# Reading a nanobody interface on a MarR regulator, swap by swap

A glutamine juts from a helix of the target, and the starting nanobody gathers tryptophan, leucine and phenylalanine around it. The target is a MarR family DNA-binding transcriptional regulator from Lentzea, and the site is a helical surface mixing nonpolar and charged side chains.

Target sequence: MDAGELGLRYLTTSARIRRTVDERMAASGVSLARTKILQVLAGLGPVKQTRLATELGMAARSITQAVEAMERDGLVKRSSDAADKRAKVVSATPAGLAALTAGEASGDAVLRSIFERLGPARLEALDEILEVLGEHD

Starting nanobody: QLQLVESGGGLVQAGGSLRLSCTASGSTWVMGWFRQGPGKEREFVAVISANGDTIYYVDSVKGRFTISRDNAKNTLYLQMNSLKSEDTAVYYCAALLRDKFFNYYWGKGTRVTVSS

Co-folded model of the target and the binder:
């Protein structure tokens, strides 16, 4: 068994699983992108749109489009920054926090359905393997 | 590795009050309360943002329950007033960490029983 080939297979499988999660969440009417934005806002509080782009590794245009759509849907609101009125500060609304909860529940349900088929022994083994792979970080 | 420990559950008569606490072993972002009644699936109760200024409740508890947090003590609270028999459940503390999407950390739960 070649470790390099196994590593590539791991990366390929991980990407496929992430794509499956995103597709199934979308079928349930939730968005992975919106959930990630709401998580950052709920965790950091009100922040400038540029900070959102940095935290999520997204292009500024993509963040602007997402925030505008989310504002129309009542999930976030934008206000002027107290220190710089030209800067827009984004915050989650109570409806946004509800959407975050639904998105996280949807994502958890999908991940559980994918991984619970491994059974307890394989889940325990995978947990140990992931712990080892993550130690150098 | 984050640990959450709930306390404050017990037996109370309908119309009464209880205050639940949940102490985290470290810093958290979003925190919330969930509950699981007899023969029911786990359901959402309340969620609070990391800095405490954005809160959402399920409709069935609005006006009766208050979620709050003390970040200096890593502690989450749920003040439950005007309790009803429908509120009987095991109450679970949940926390999300930065960069941990879809993976709530859970406490072991504290039992609340509301008698008529």
């Amino acid at each position: 068994m070649d470790a390099g080939e196994l590593g590539l297979r791991y990366l390929t499988t991980s990407a496929r699983i992430r794509r499956t999660v995103d597709e199934r969440m979308a079928a349930s009417g939730v968005s992975l992108a919106r959930t990630k934005i709401l998580q950052v806002l709920a965790g950091l509080g009100p922040v400038k749109q540029t900070r959102l782009a940095t935290e999520l590794g997204m292009a500024a245009r993509s963040i602007t489009q997402a925030v505008e759509a989310m504002e129309r849907d009542g999930l976030v609101k934008r206000s002027s920054d107290a220190a710089d009125k030209r800067a827009k500060v984004v915050s989650a609304t109570p409806a946004g926090l509800a959407a975050l909860t639904a998105g996280e529940a949807s994502g958890d349900a999908v991940l559980r359905s994918i991984f619970e088929r491994l059974g307890p022994a394989r889940l325990e083994a995978l947990d140990e393997i992931l712990e080892v792979l993550g130690e150098h970080d | 590795q984050l640990q959450l420990v709930e306390s404050g559950g017990g037996l109370v008569q309908a119309g009464g009050s209880l205050r639940l606490s949940c102490t985290a072993s470290g810093s958290t972002w979003v925190m919330g309360w969930f509950r699981q009644g007899p023969g029911k699936e786990r359901e959402f109760v309340a969620v609070i943002s990391a800095n405490g200024d954005t809160i959402y409740y399920v409709d069935s508890v609005k006006g009766r329950f208050t979620i709050s947090r003390d970040n200096a003590k890593n502690t989450l609270y749920l003040q439950m007033n005007s309790l009803k028999s429908e509120d009987t459940a095991v109450y679970y503390c949940a926390a999300l960490l930065r960069d941990k999407f879809f993976n709530y950390y859970w406490g072991k739960g504290t039992r609340v029983t509301v008698s008529s």

All structures and binding effects here are computed rather than measured, so they may be mistaken. Residues are numbered sequentially along each chain, not by an antibody scheme. Each mutant is compared with the parent sequence, meaning the best design up to that point.

## I55T

The swap I55T is predicted to stabilize the complex, and it enters the parent sequence. Binder position 55 lies at the edge of the interface, where isoleucine and threonine alike only graze target P94 and L97. The contacts do not explain the gain.

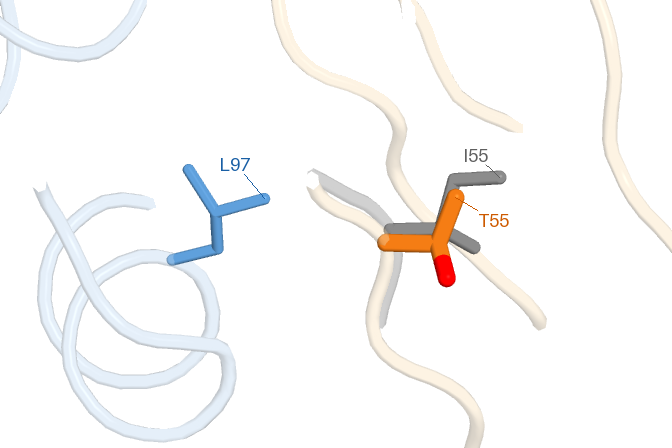
Binder I55T beside target L97, with the old side chain gray, the new one orange and target residues blue. In every panel, a dashed line is a polar contact in that particular model; only those that persist from model to model count as bonds in the text.

## R98Y

R98Y gives a poorer predicted binder, so arginine stays. Binder R98 forms a salt bridge with target E55, whereas tyrosine offers that glutamate a hydrogen bond. A neutral hydroxyl probably cannot make up for the lost attraction between opposite charges.

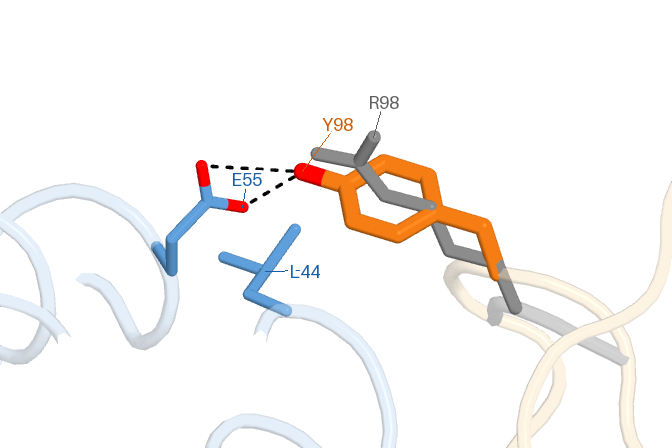
Binder R98Y with target L44 and E55.

## T55M/Y104I

Together, T55M/Y104I make a better predicted binder, and both swaps carry forward. Binder M55 merely brushes target P94. At binder position 104, tyrosine rests against target E104, while isoleucine lies against A105 and D108.

The whole nanobody also shifts. Its W29 leaves target L44 and picks up A42 and L100, its F44 moves from target T101 to A98, and its V30 lets go of target A42. The smaller isoleucine may allow a better seating, but neither swap is tested alone, so neither can claim the credit.

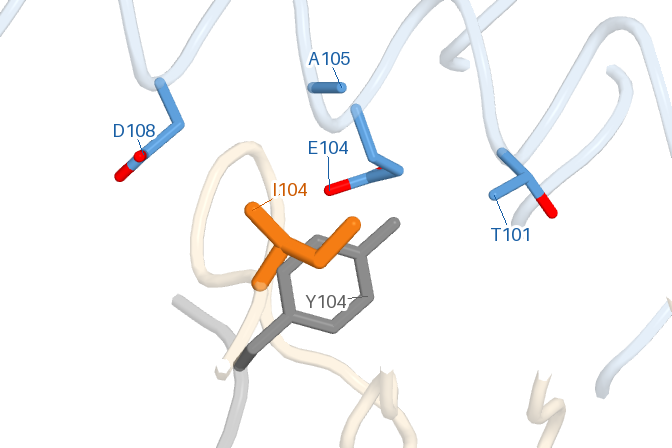
Binder Y104I with target T101, E104, A105 and D108.

## K100Y/I104E

K100Y/I104E is predicted to destabilize the complex severely, and the parent sequence stands. In the parent, the backbone of binder K100 hydrogen-bonds to target Q39, and binder I104 touches target A105 and D108. The mutant cannot be placed reliably, so its contacts are unknown. A glutamate near the target's acidic E104 and D108 could be repelled, though K100Y may also contribute.

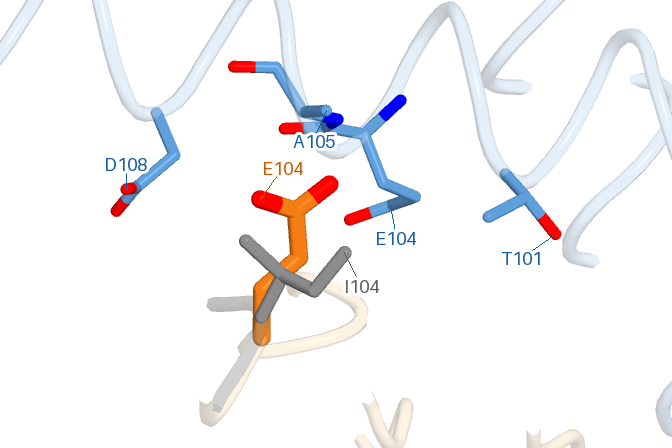
Binder I104E, laid onto the parent's pose, with target T101, E104, A105 and D108.

## F102Y

With F102Y, predicted stability is about unchanged, and phenylalanine is kept. Binder F102 occupies a largely nonpolar pocket, touching target M25, L32, T35, E104, G107 and L111. Tyrosine reaches V21 and gives up the packing against T35 and E104, while keeping the backbone hydrogen bond to E104. Binder F34 also gains target A105. These small trades appear to cancel out.

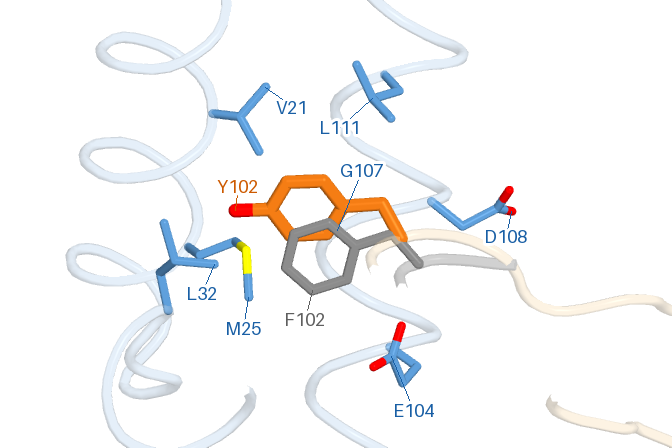
Binder F102Y among target V21, M25, L32, E104, G107, D108 and L111.

## F102L

The F102L mutant is a far better predicted binder and becomes the parent sequence. Leucine retains target M25, L32, G107 and L111, along with the backbone hydrogen bond to E104, and its backbone now bonds to that of target D108. Next door, binder N103 gains a hydrogen bond to D108 and binder F101 reaches target T35, although binder W106 loses target A105.

A compact, branched side chain seems to fit this pocket better than either aromatic ring, perhaps letting the loop settle against the helix.

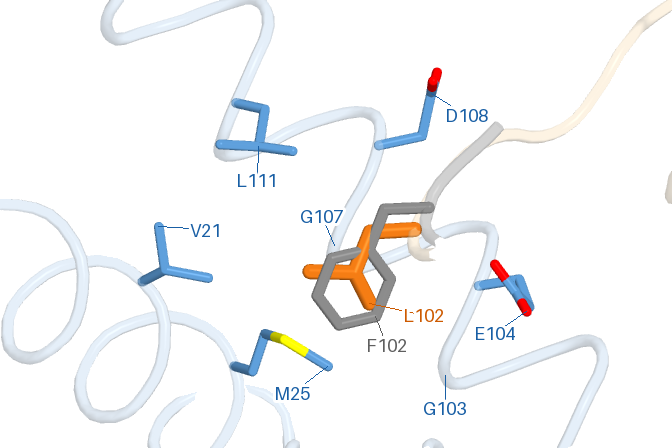
Binder F102L among target V21, M25, G103, E104, G107, D108 and L111.

## W29V

W29V is predicted to destabilize the complex and is set aside. Binder W29 spreads its broad ring system over target Q39, A42, G43 and L100. Valine, apparently too short to span that surface, makes no lasting contact. A new touch between binder I104 and target E104 does not compensate.

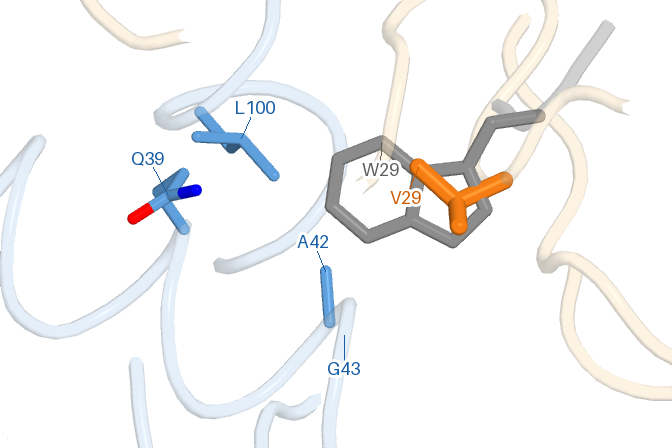
Binder W29V with target Q39, A42, G43 and L100.

## V30D/F101Y

Pairing the swaps V30D/F101Y yields a much poorer predicted binder, and neither is kept. In the parent sequence, binder V30 skims target L97, L100 and T101, while binder F101 nestles against target L32, T35, K36 and Q39. No dependable arrangement emerges for the mutant. A charge beside the leucines could be costly, as could a hydroxyl crowding the ring's site, and the two effects cannot be separated.

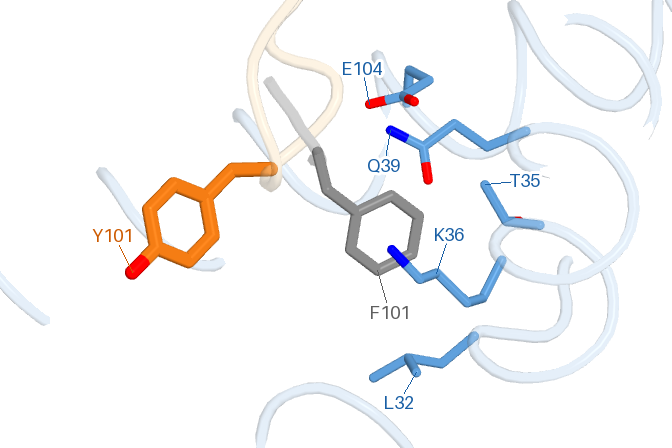
Binder F101Y, laid onto the parent's pose, with target L32, T35, K36, Q39 and E104.

## I104T

The predicted effect of I104T is to destabilize the complex, so isoleucine remains. Where isoleucine leans on target A105 and D108, threonine hydrogen-bonds to the backbone of A105 and, through its own backbone, to D108. Meanwhile, hydrogen bonds vanish between binder K100 and target Q39, and from binder L102 and N103 to target D108. Nonpolar packing may be worth more at this position than the new polar links.

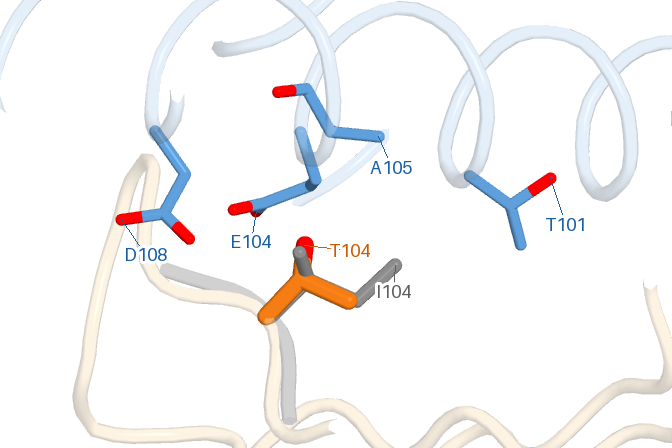
Binder I104T with target T101, E104, A105 and D108.

## F101T

F101T is a far poorer predicted binder and goes no further. Threonine hydrogen-bonds to target Q39 but surrenders the ring's packing across L32, T35, K36 and Q39. Binder L102 and N103 also lose their hydrogen bonds to target D108. Fresh contacts elsewhere with target E104 and A105 do not rescue it, which suggests that binder position 101 needs nonpolar bulk.

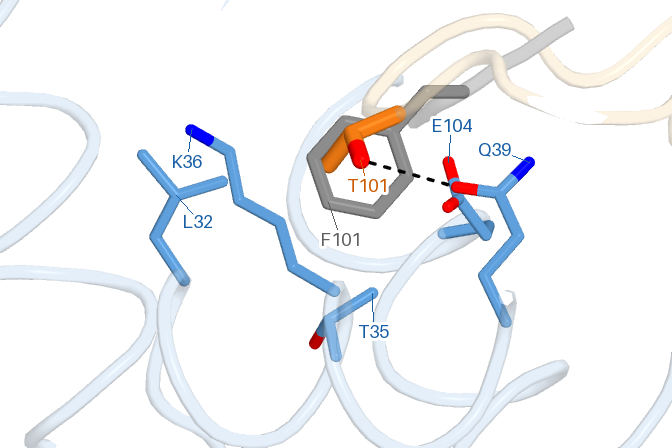
Binder F101T with target L32, T35, K36, Q39 and E104.

## Y56P

Y56P strongly destabilizes the predicted complex, leaving the parent sequence as it is. Binder Y56 covers target P94, A95 and A98, small residues that suit a flat ring. With proline, the nanobody has no trustworthy placement. Proline lacks both the ring's reach and a backbone NH, so it may distort the binder's strand as well as uncover this patch.

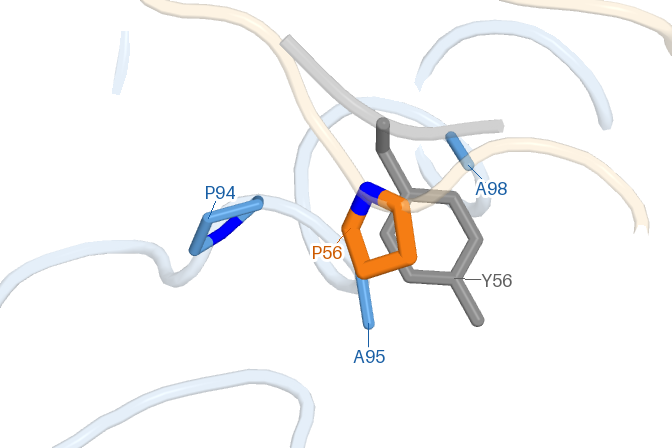
Binder Y56P, laid onto the parent's pose, with target P94, A95 and A98.

## W29K

W29K produces a much poorer predicted binder, and tryptophan stays. Of the target surface that tryptophan covers, Q39, A42, G43 and L100, lysine only grazes G43. Farther away, binder L102 loses target M25, and binder L102 and N103 lose their hydrogen bonds to target D108. Lysine has length, but like valine it lacks the broad face that this spot seems to favor.

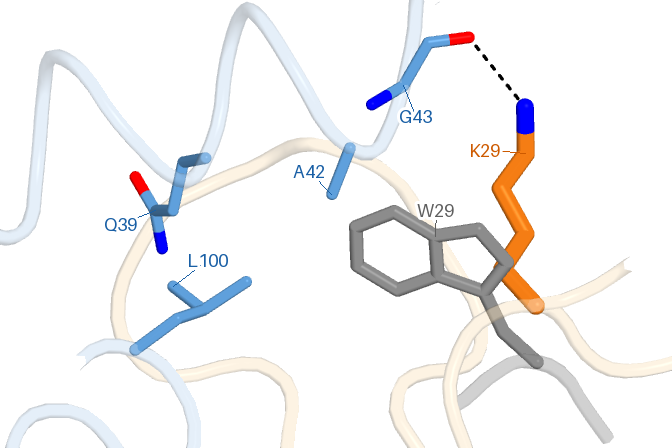
Binder W29K with target Q39, A42, G43 and L100.

## F101L/N103S

The double swap F101L/N103S is predicted to destabilize the complex and is not carried forward. Leucine meets the same target residues as phenylalanine: L32, T35, K36 and Q39. Serine keeps the backbone hydrogen bond to target E104 but drops asparagine's bond to D108, and binder L102 loses its D108 bond too. The cost could come from the shorter serine, from leucine's smaller surface, or from both.

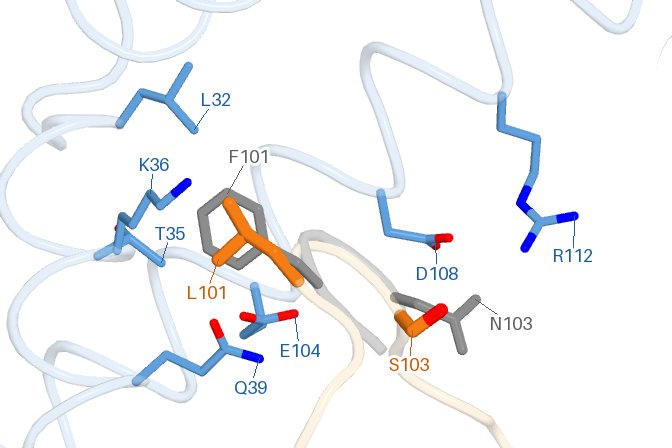
Binder F101L/N103S with target L32, T35, K36, Q39, E104, D108 and R112.

## F101P

As a predicted binder, the F101P mutant is far poorer, so phenylalanine holds its place. Proline only skims target Q39 and E104, abandoning the ring's contacts with L32, T35 and K36. Binder K100 loses its backbone hydrogen bond to target Q39, and binder L102 slips from target M25 and G107. Beyond the lost packing, proline's constrained backbone probably disturbs its neighbors.

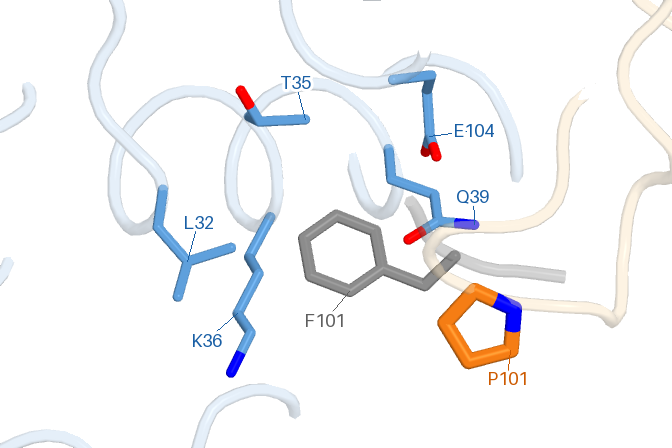
Binder F101P with target L32, T35, K36, Q39 and E104.

## I104P

I104P leaves predicted stability much the same, and the parent sequence keeps isoleucine. Proline sits against target E104 and D108 instead of A105 and D108. Binder F44 and L96 gain target T101, and binder F34 gains A105, while binder W29 loses target L100. The hydrogen bonds from binder L102 and N103 to target D108 also disappear, so they seem dispensable when packing elsewhere can compensate.

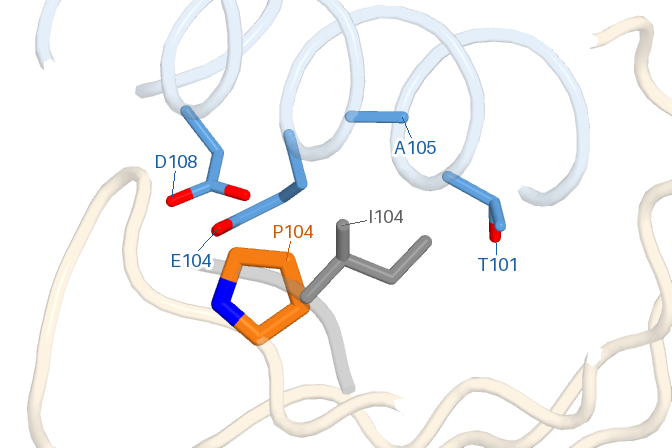
Binder I104P with target T101, E104, A105 and D108.

## I55M/F102L/Y104I and what the target wants

The best design overall differs from the start by I55M/F102L/Y104I. It is a far better predicted binder, with a confidently modelled interface.

Final sequence: QLQLVESGGGLVQAGGSLRLSCTASGSTWVMGWFRQGPGKEREFVAVISANGDTMYYVDSVKGRFTISRDNAKNTLYLQMNSLKSEDTAVYYCAALLRDKFLNIYWGKGTRVTVSS

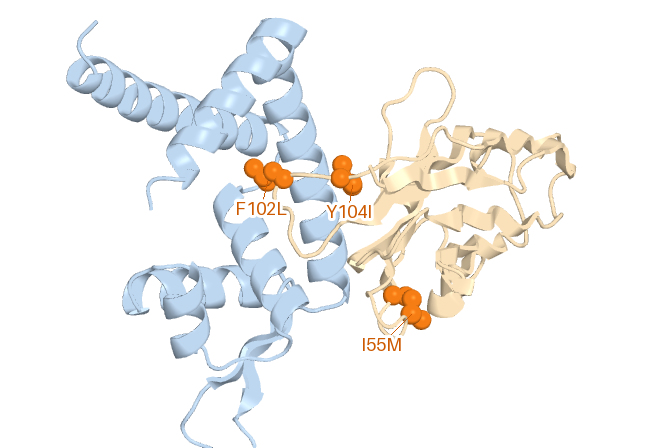
The whole final complex, with the target pale blue, the binder pale orange and the side chains that differ from the start as orange spheres.

The predictions favor an interface carried by nonpolar side chains of well-matched shape. Binder position 102 does best with leucine, rather than an aromatic ring, in the pocket of target M25, L32, G107 and L111. Binder position 101 favors phenylalanine against target L32, T35, K36 and Q39. Broad rings also suit binder W29, over target Q39, A42, G43 and L100, and binder Y56, over target P94, A95 and A98.

In support, binder position 104 favors a modest nonpolar residue, with isoleucine and proline about equal. Binder N103 supplies a hydrogen bond to target D108, though its separate value is untested. Arginine outperforms tyrosine at binder position 98 in the earlier pose, and in the final one it meets target G43 instead of E55.

The predictions argue against valine or lysine at binder position 29, proline at 56 or 101, and threonine at 101 or 104, where new hydrogen bonds fail to repay lost packing. Acidic residues at binder positions 30 and 104 also deserve caution, although each appears only alongside another swap.